# Nanobody variants against holo-[acyl-carrier-protein] synthase

Target, bacterial holo-[acyl-carrier-protein] synthase: MITGSGIDIVEIKRLQQAIERWGDAFLKKVFTDKELAYSQGKRYPLQHLAARFAAKEAVFKAFGTNPKLNFKDIEISNDSYGRPYCSIKENMSPILLSMSHSHEYAVASAIIQEKKR

Starting nanobody, numbered sequentially along the chain: QVQLVESGGGVVQPGRSLRLSCAASGFTISRYSVGWYRQAPGKQRELVASINNIILKTNYADSVKGRFTISRDNSKNTMYLQMNSLKPEDTAVYYCATTRGFVLREGDVDHWGQGTQVTVSS

Computed backbone of the complex, before any changes:
Amino acid sequence: MITGSGIDIVEIKRLQQAIERWGDAFLKKVFTDKELAYSQGKRYPLQHLAARFAAKEAVFKAFGTNPKLNFKDIEISNDSYGRPYCSIKENMSPILLSMSHSHEYAVASAIIQEKKR
Amino acid sequence: QVQLVESGGGVVQPGRSLRLSCAASGFTISRYSVGWYRQAPGKQRELVASINNIILKTNYADSVKGRFTISRDNSKNTMYLQMNSLKPEDTAVYYCATTRGFVLREGDVDHWGQGTQVTVSS
């Protein structure tokens, strides 16, 4: 049973502007070292970071109001098939992710499922 | 072993061109912000040109804009500095540098080259 859903779209140019303004302080506050390393190895690192940012936003929206959850607490990774998944400390609810990007935008959706008993 | 090795320096007349190369071994430059510093005799080392590791935007010192071009070839693990319209004030030891950070700052450089001399004299 689905208990929450969220979607987010990120304008890549706006993420670029934030990085240009605040540099490493912004990057380290928002992204985990694993997320940065993954993206920095790609031909277009900014597109991969924008997708992860959109995914974090989508997960945030899917949970609704959560005063204790920060962007860095939501770590976006890829499995052996290249599918995105997220890890959140102490979260027991399954989360389904999908992400995509173009030159100008990144988009992600998140679906939270009922905890297993 | 981690190394950066510069080459392509030399003595040239004003108005001529040089192309510096910096080959990396032991690590992959595509994951780093990369750049070139120079140090003239009796002066502090200054950043000449850089490429950041996220946006891939190039930046240049005002004194070299329009004359110098930084580039890199990730398949050869090498960065370059094309120096056109050279002037006597470009005379310096040129160093390649890398950092994992977004901003290439002298205090945060992870790898330095040993330097290559560029001399521009009439």

All structures and binding outcomes described here were computed predictions, not measurements.

## CDR3 and the contacts around target Q40

The binder with R100Y/F102L was predicted to bind less avidly than its parent, the starting nanobody. In the parent's CDR3, R100 only grazed target Q40, while F102 lay against target I19 and L27 and made a backbone hydrogen bond to D24. The variant could not be placed reliably. Leucine may have covered that hydrophobic pair less fully than a phenyl ring.

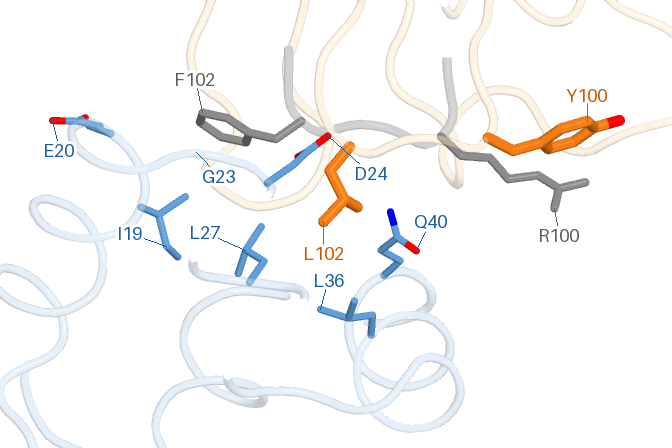
R100Y/F102L, with old side chains in gray, new ones in orange and target residues, including I19, D24, L27 and Q40, in blue. Throughout, dashed lines are the polar contacts of just the one model drawn; the text goes by what most predictions agree on, which may be fewer bonds.

With R31L/N53Q applied, predicted binding was reduced. Binder R31 in CDR1 had rested on target Q40, and N53 in CDR2 had brushed target Q40 and P45. No dependable pose emerged. Leucine may have been a poorer neighbour for a polar glutamine, or the longer amide at 53 may have fitted badly.

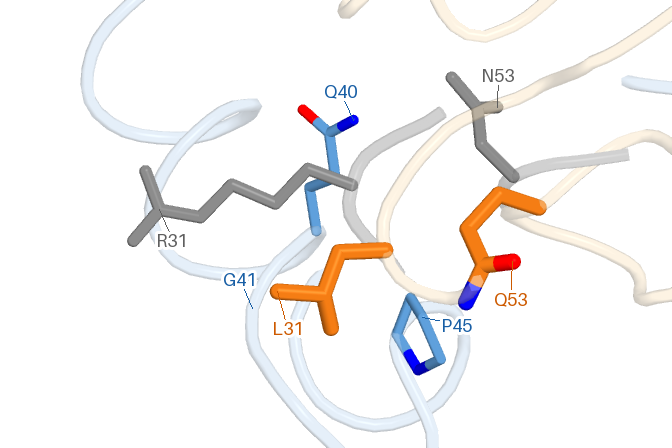
R31L/N53Q beside target Q40, G41 and P45.

G101Y/F102L left the nanobody a weaker binder in the prediction. Binder G101, only just in reach of target D24, gained a bulky ring, while position 102 lost the ring that had met target I19 and L27. The new contacts were uncertain, and either crowding or lost packing could have been responsible.

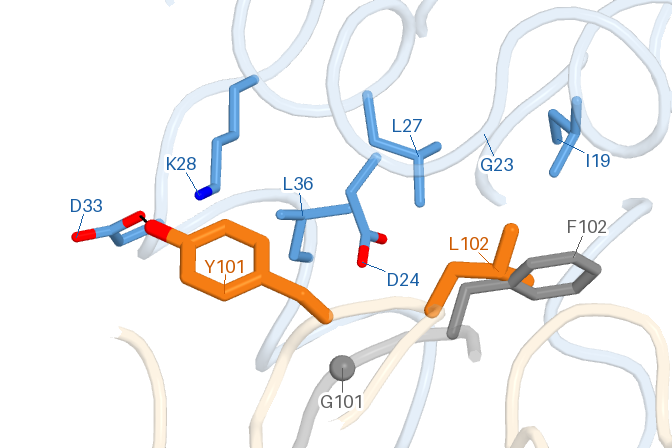
G101Y/F102L near target I19, D24, L27 and K28.

## The hydrophobic residues of CDR2 and CDR3

Against the parent, R31K/I55V was computed to be weaker. Binder R31 had contacted target Q40, and I55 had sat against Q16, I19 and E20 on a target helix. Both edits kept the chemical class but shortened the side chain, so reach may have mattered, although there was no trustworthy pose to confirm this.

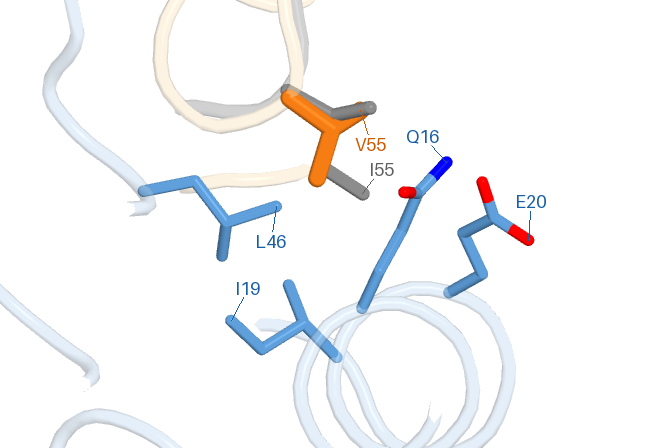
I55V beside target Q16, I19, E20 and L46.

Per the model, S30G/I54T probably lowered affinity. Binder S30 had been marginal to target Q40, whereas I54 had packed against target Q40 and L49. The variant's placement was unresolved. A threonine hydroxyl would plausibly suit the target leucine poorly, and glycine could also have loosened CDR1.

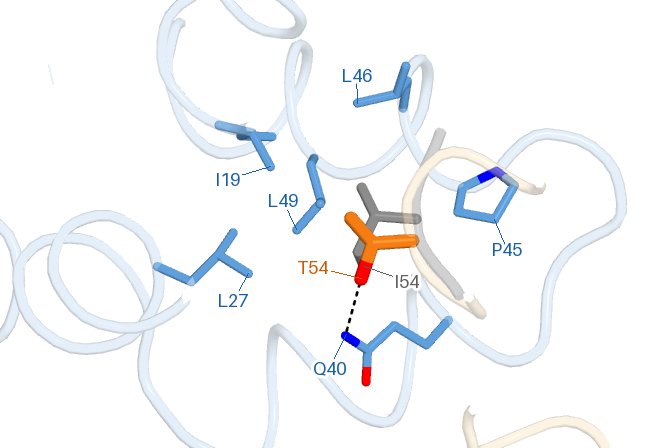
I54T among target L27, Q40, P45 and L49.

I54L/I55Q in the binder was expected to lower affinity. It reshaped the side chain that had met target Q40 and L49, and put an amide where isoleucine had met target Q16, I19 and E20. Losing hydrophobic surface beside I19 was a possible cause, but the complex was too uncertain to interpret.

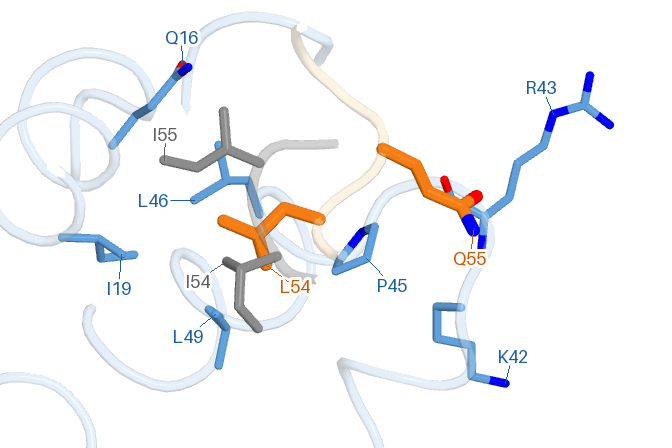
I54L/I55Q with target Q16, I19, P45, L46 and L49.

The binder with N53D/F102Y was predicted to bind less avidly than the parent. Position 53, at the fringe of target Q40 and P45, became negatively charged, and the ring that had covered target I19 and L27 gained a hydroxyl. No clear binding mode was found. Either group could have been costly to remove from water.

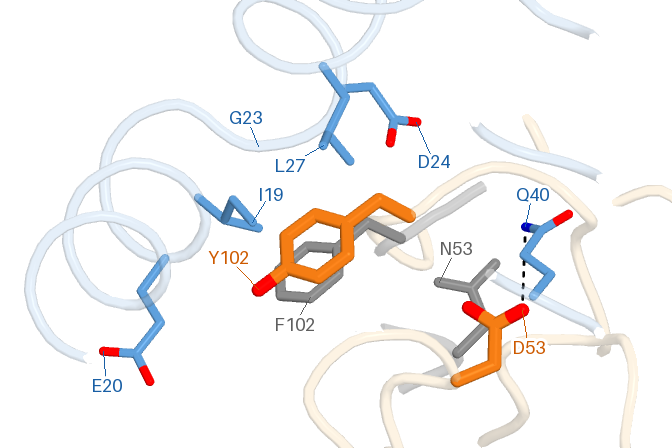
N53D/F102Y near target I19, D24, L27 and Q40.

With I55G/F102M applied, modelled binding was reduced, and the starting nanobody remained the parent. Binder I55 and F102 had both touched target I19. Deleting one side chain and making the other flexible may have eroded that shared patch, though the variant gave no reliable contacts to inspect.

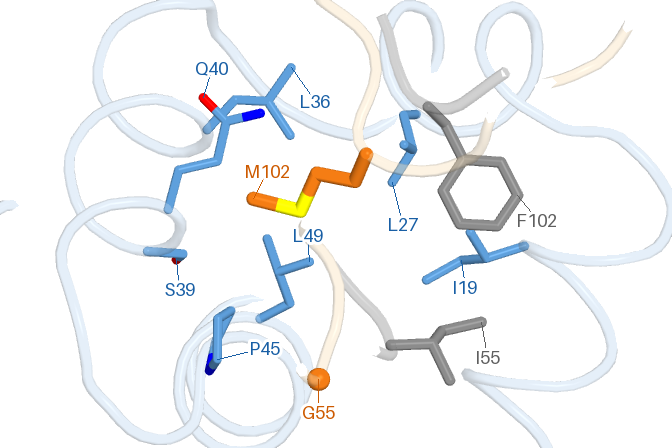
I55G/F102M with target I19, L27, Q40 and L49.

I55L/G101R made the nanobody a stronger predicted binder, and this design became the parent. Binder L55 kept the contacts with target Q16, I19 and E20 and also reached L46. R101 replaced a glycine that had skimmed target D24, and brought its positive charge close to target K28, normally an unfavorable pairing.

Elsewhere, binder N53 settled onto target Q40, F102 added target G23, I54 exchanged target Q40 for L27, and L56 left target P45. Leucine branches farther from the backbone than isoleucine, and its wider packing may have outweighed the repulsion, but neither edit was tested alone.

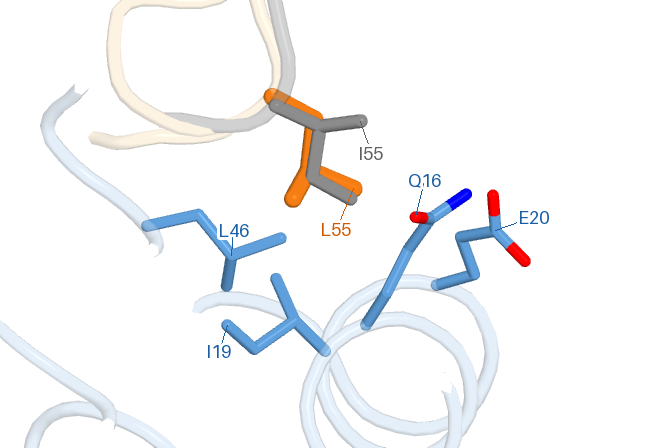
I55L beside target Q16, I19, E20 and L46.

## CDR2 against target I19, L46 and L49

Compared with the new parent, L55S/R100H was computed to be far weaker. Binder L55 had spanned target Q16, I19, E20 and L46, while R100 had made only glancing contact with target Q40. The variant lacked a credible pose. Serine was probably too small and polar to replace leucine, though histidine may have contributed.

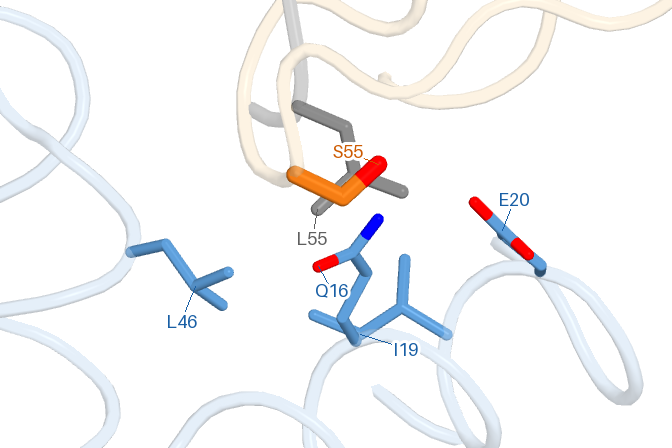
L55S with target Q16, I19, E20 and L46.

Per the model, N53Y/I54W probably lowered affinity sharply. In the parent, N53 had leaned on target Q40, and I54 on target L27 and L49. Two adjacent aromatic side chains may have been too bulky for this surface, although their positions could not be established.

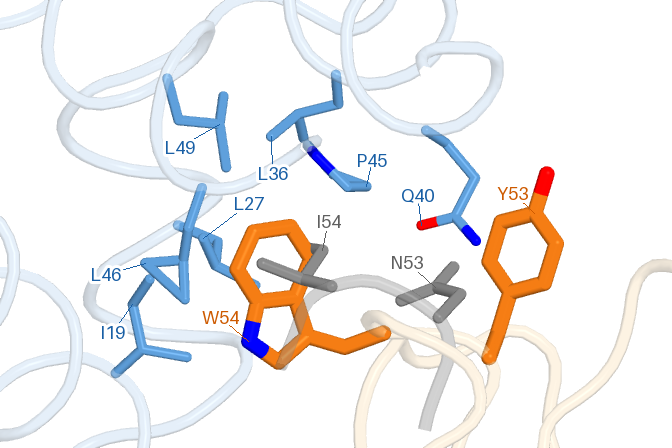
N53Y/I54W among target L27, Q40, P45 and L49.

R31S/L55I was expected to lower affinity greatly, and it yielded no settled pose. It shortened the binder residue lying on target Q40 and restored the isoleucine that had not reached target L46 in the starting complex. The result fitted a preference for leucine at 55, without separating that from the loss of R31.

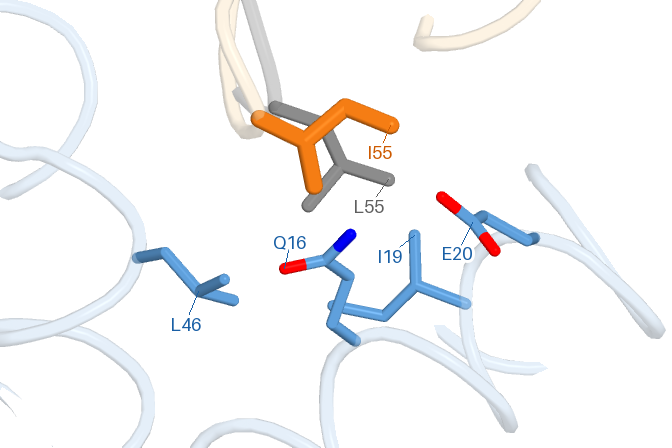
L55I beside target Q16, I19, E20 and L46.

The binder with I54V/R101K was predicted to bind far less avidly than the parent. V54 kept target L49 but lost the contact that isoleucine had made with L27. Binder K101 stayed near the like charge of target K28, and both it and F102 gained packing against target D24. The smaller side chain at 54 was a plausible cause, but these modest shifts did not readily explain so large a drop.

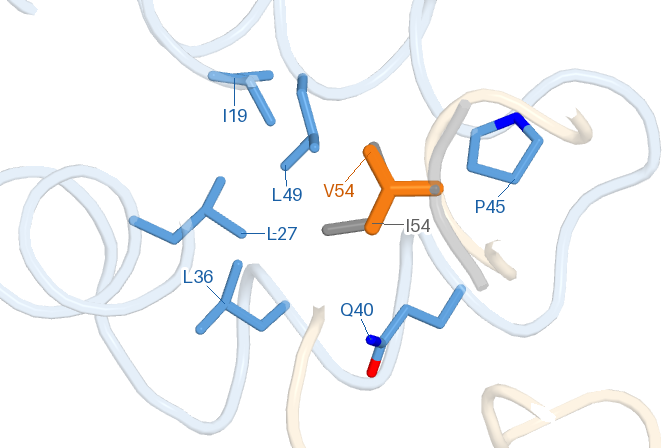
I54V near target I19, L27, Q40 and L49.

## Around target E20 and D24

With K57L/F102E applied, predicted binding was greatly reduced. Binder K57 had formed a salt bridge with target E20, which leucine cannot make. F102 had covered target I19, G23 and L27, so a glutamate there would face a largely nonpolar patch beside the acidic D24. Both edits looked unfavorable, though the resulting geometry was unclear.

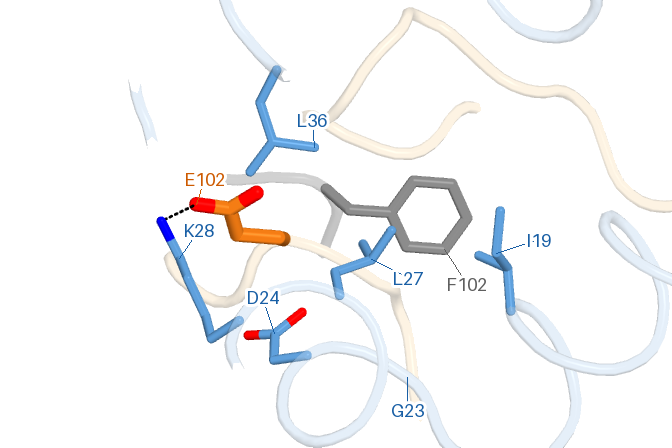
F102E with target I19, G23, D24 and L27.

N53L/K57E left the nanobody a much weaker binder in the model, with no convincing placement. It removed the amide that had rested on target Q40 and reversed the charge that had paired with target E20. Repulsion between the two glutamates was a reasonable, unconfirmed explanation.

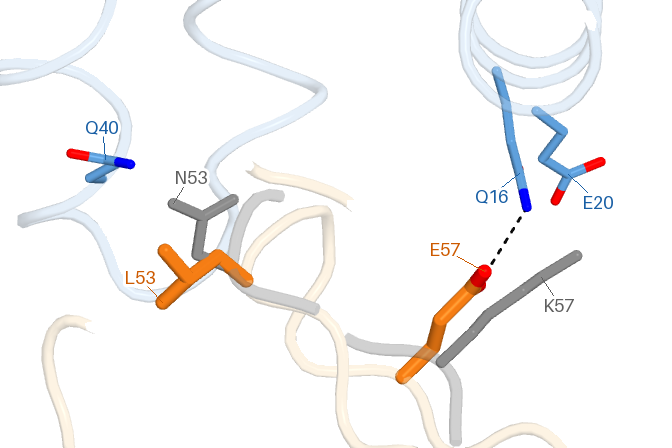
N53L/K57E beside target Q16, E20 and Q40.

Against the parent, F102L/V103I was computed to be far weaker. Binder F102 and V103 had both made backbone hydrogen bonds to target D24, with the ring lying on target I19, G23 and L27. Whether those bonds survived could not be determined. The result again suggested a need for phenylalanine, although extra bulk at 103 could have played a part.

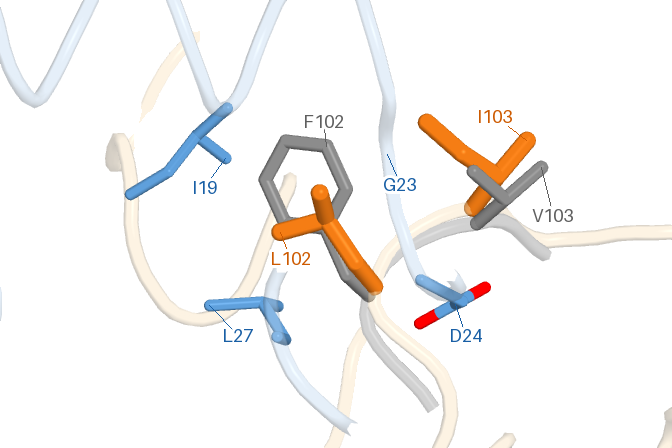
F102L/V103I near target I19, G23, D24 and L27.

Per the model, R101K/V103K probably boosted affinity by a wide margin, and both edits were carried forward. Binder K101 packed against target D24 while remaining, like the arginine, close to target K28. K103 kept the backbone hydrogen bond that valine had made to D24. Binder L56 regained target P45, and I54 lost target L27.

Added positive charge near the acidic D24 may have helped, although no new salt bridge appeared. R101K had also been in the much weaker I54V/R101K design, so it did not ensure a gain. Both designs lost the contact between binder position 54 and target L27, which made that loss a poor explanation for the earlier drop.

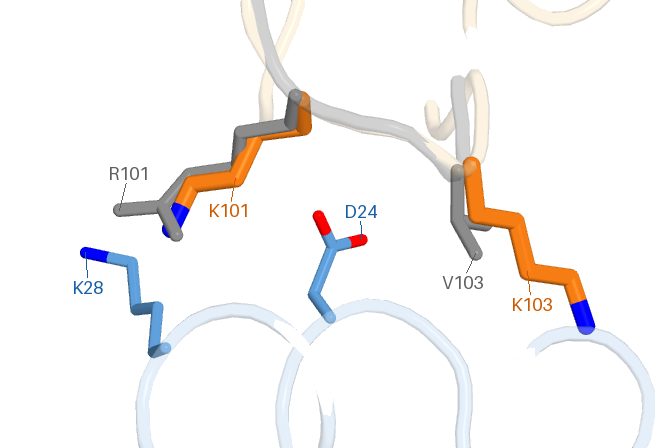
R101K/V103K beside target D24 and K28.

## The CDR2 pair at 54 and 55

I54M/L55N was expected to lower affinity substantially and was not kept. In the parent, I54 lay against target Q40 and L49, and L55 against target Q16, I19, E20 and L46. The variant could not be positioned with confidence. A flexible methionine and a polar asparagine may have matched this surface less well than two branched hydrocarbons.

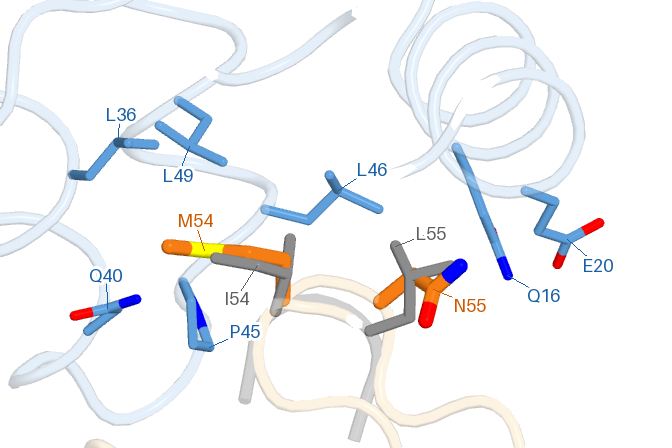
I54M/L55N among target Q16, E20, Q40, L46 and L49.

## The whole interface

The best design carried I55L/G101K/V103K relative to the start. It was predicted to bind far more strongly, and its interface was modelled with moderate confidence.

Final nanobody: QVQLVESGGGVVQPGRSLRLSCAASGFTISRYSVGWYRQAPGKQRELVASINNILLKTNYADSVKGRFTISRDNSKNTMYLQMNSLKPEDTAVYYCATTRKFKLREGDVDHWGQGTQVTVSS

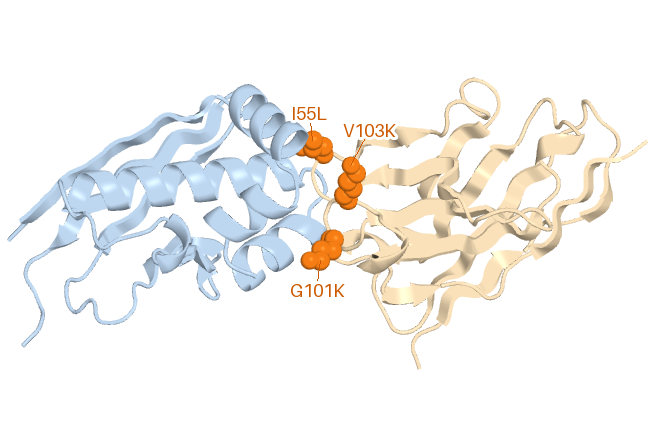
The final complex, with the target in pale blue, the binder in pale orange and side chains that differ from the start as orange spheres.

The predictions favored a hydrophobic core of binder I54 on target Q40 and L49, L55 on target Q16, I19, E20 and L46, and F102 on target I19, G23 and L27. Beside it, binder N53 met target Q40, L56 met target P45, and K57 supplied a positive partner for target E20. In CDR3 they favored lysines at 101 and 103 together, with backbone hydrogen bonds from 102 and 103 to target D24.

Designs fared worse when they replaced binder I54 or F102, even conservatively, put a small or polar residue at 55, removed the positive charge at 57, or altered R31, N53 or R100. Because every design paired two edits, these single-position preferences remained inferences. Overall, the predictions favored closely fitted aliphatic side chains at 54 and 55 and a plain phenyl ring at 102, flanked by lysines near the target's acidic residues.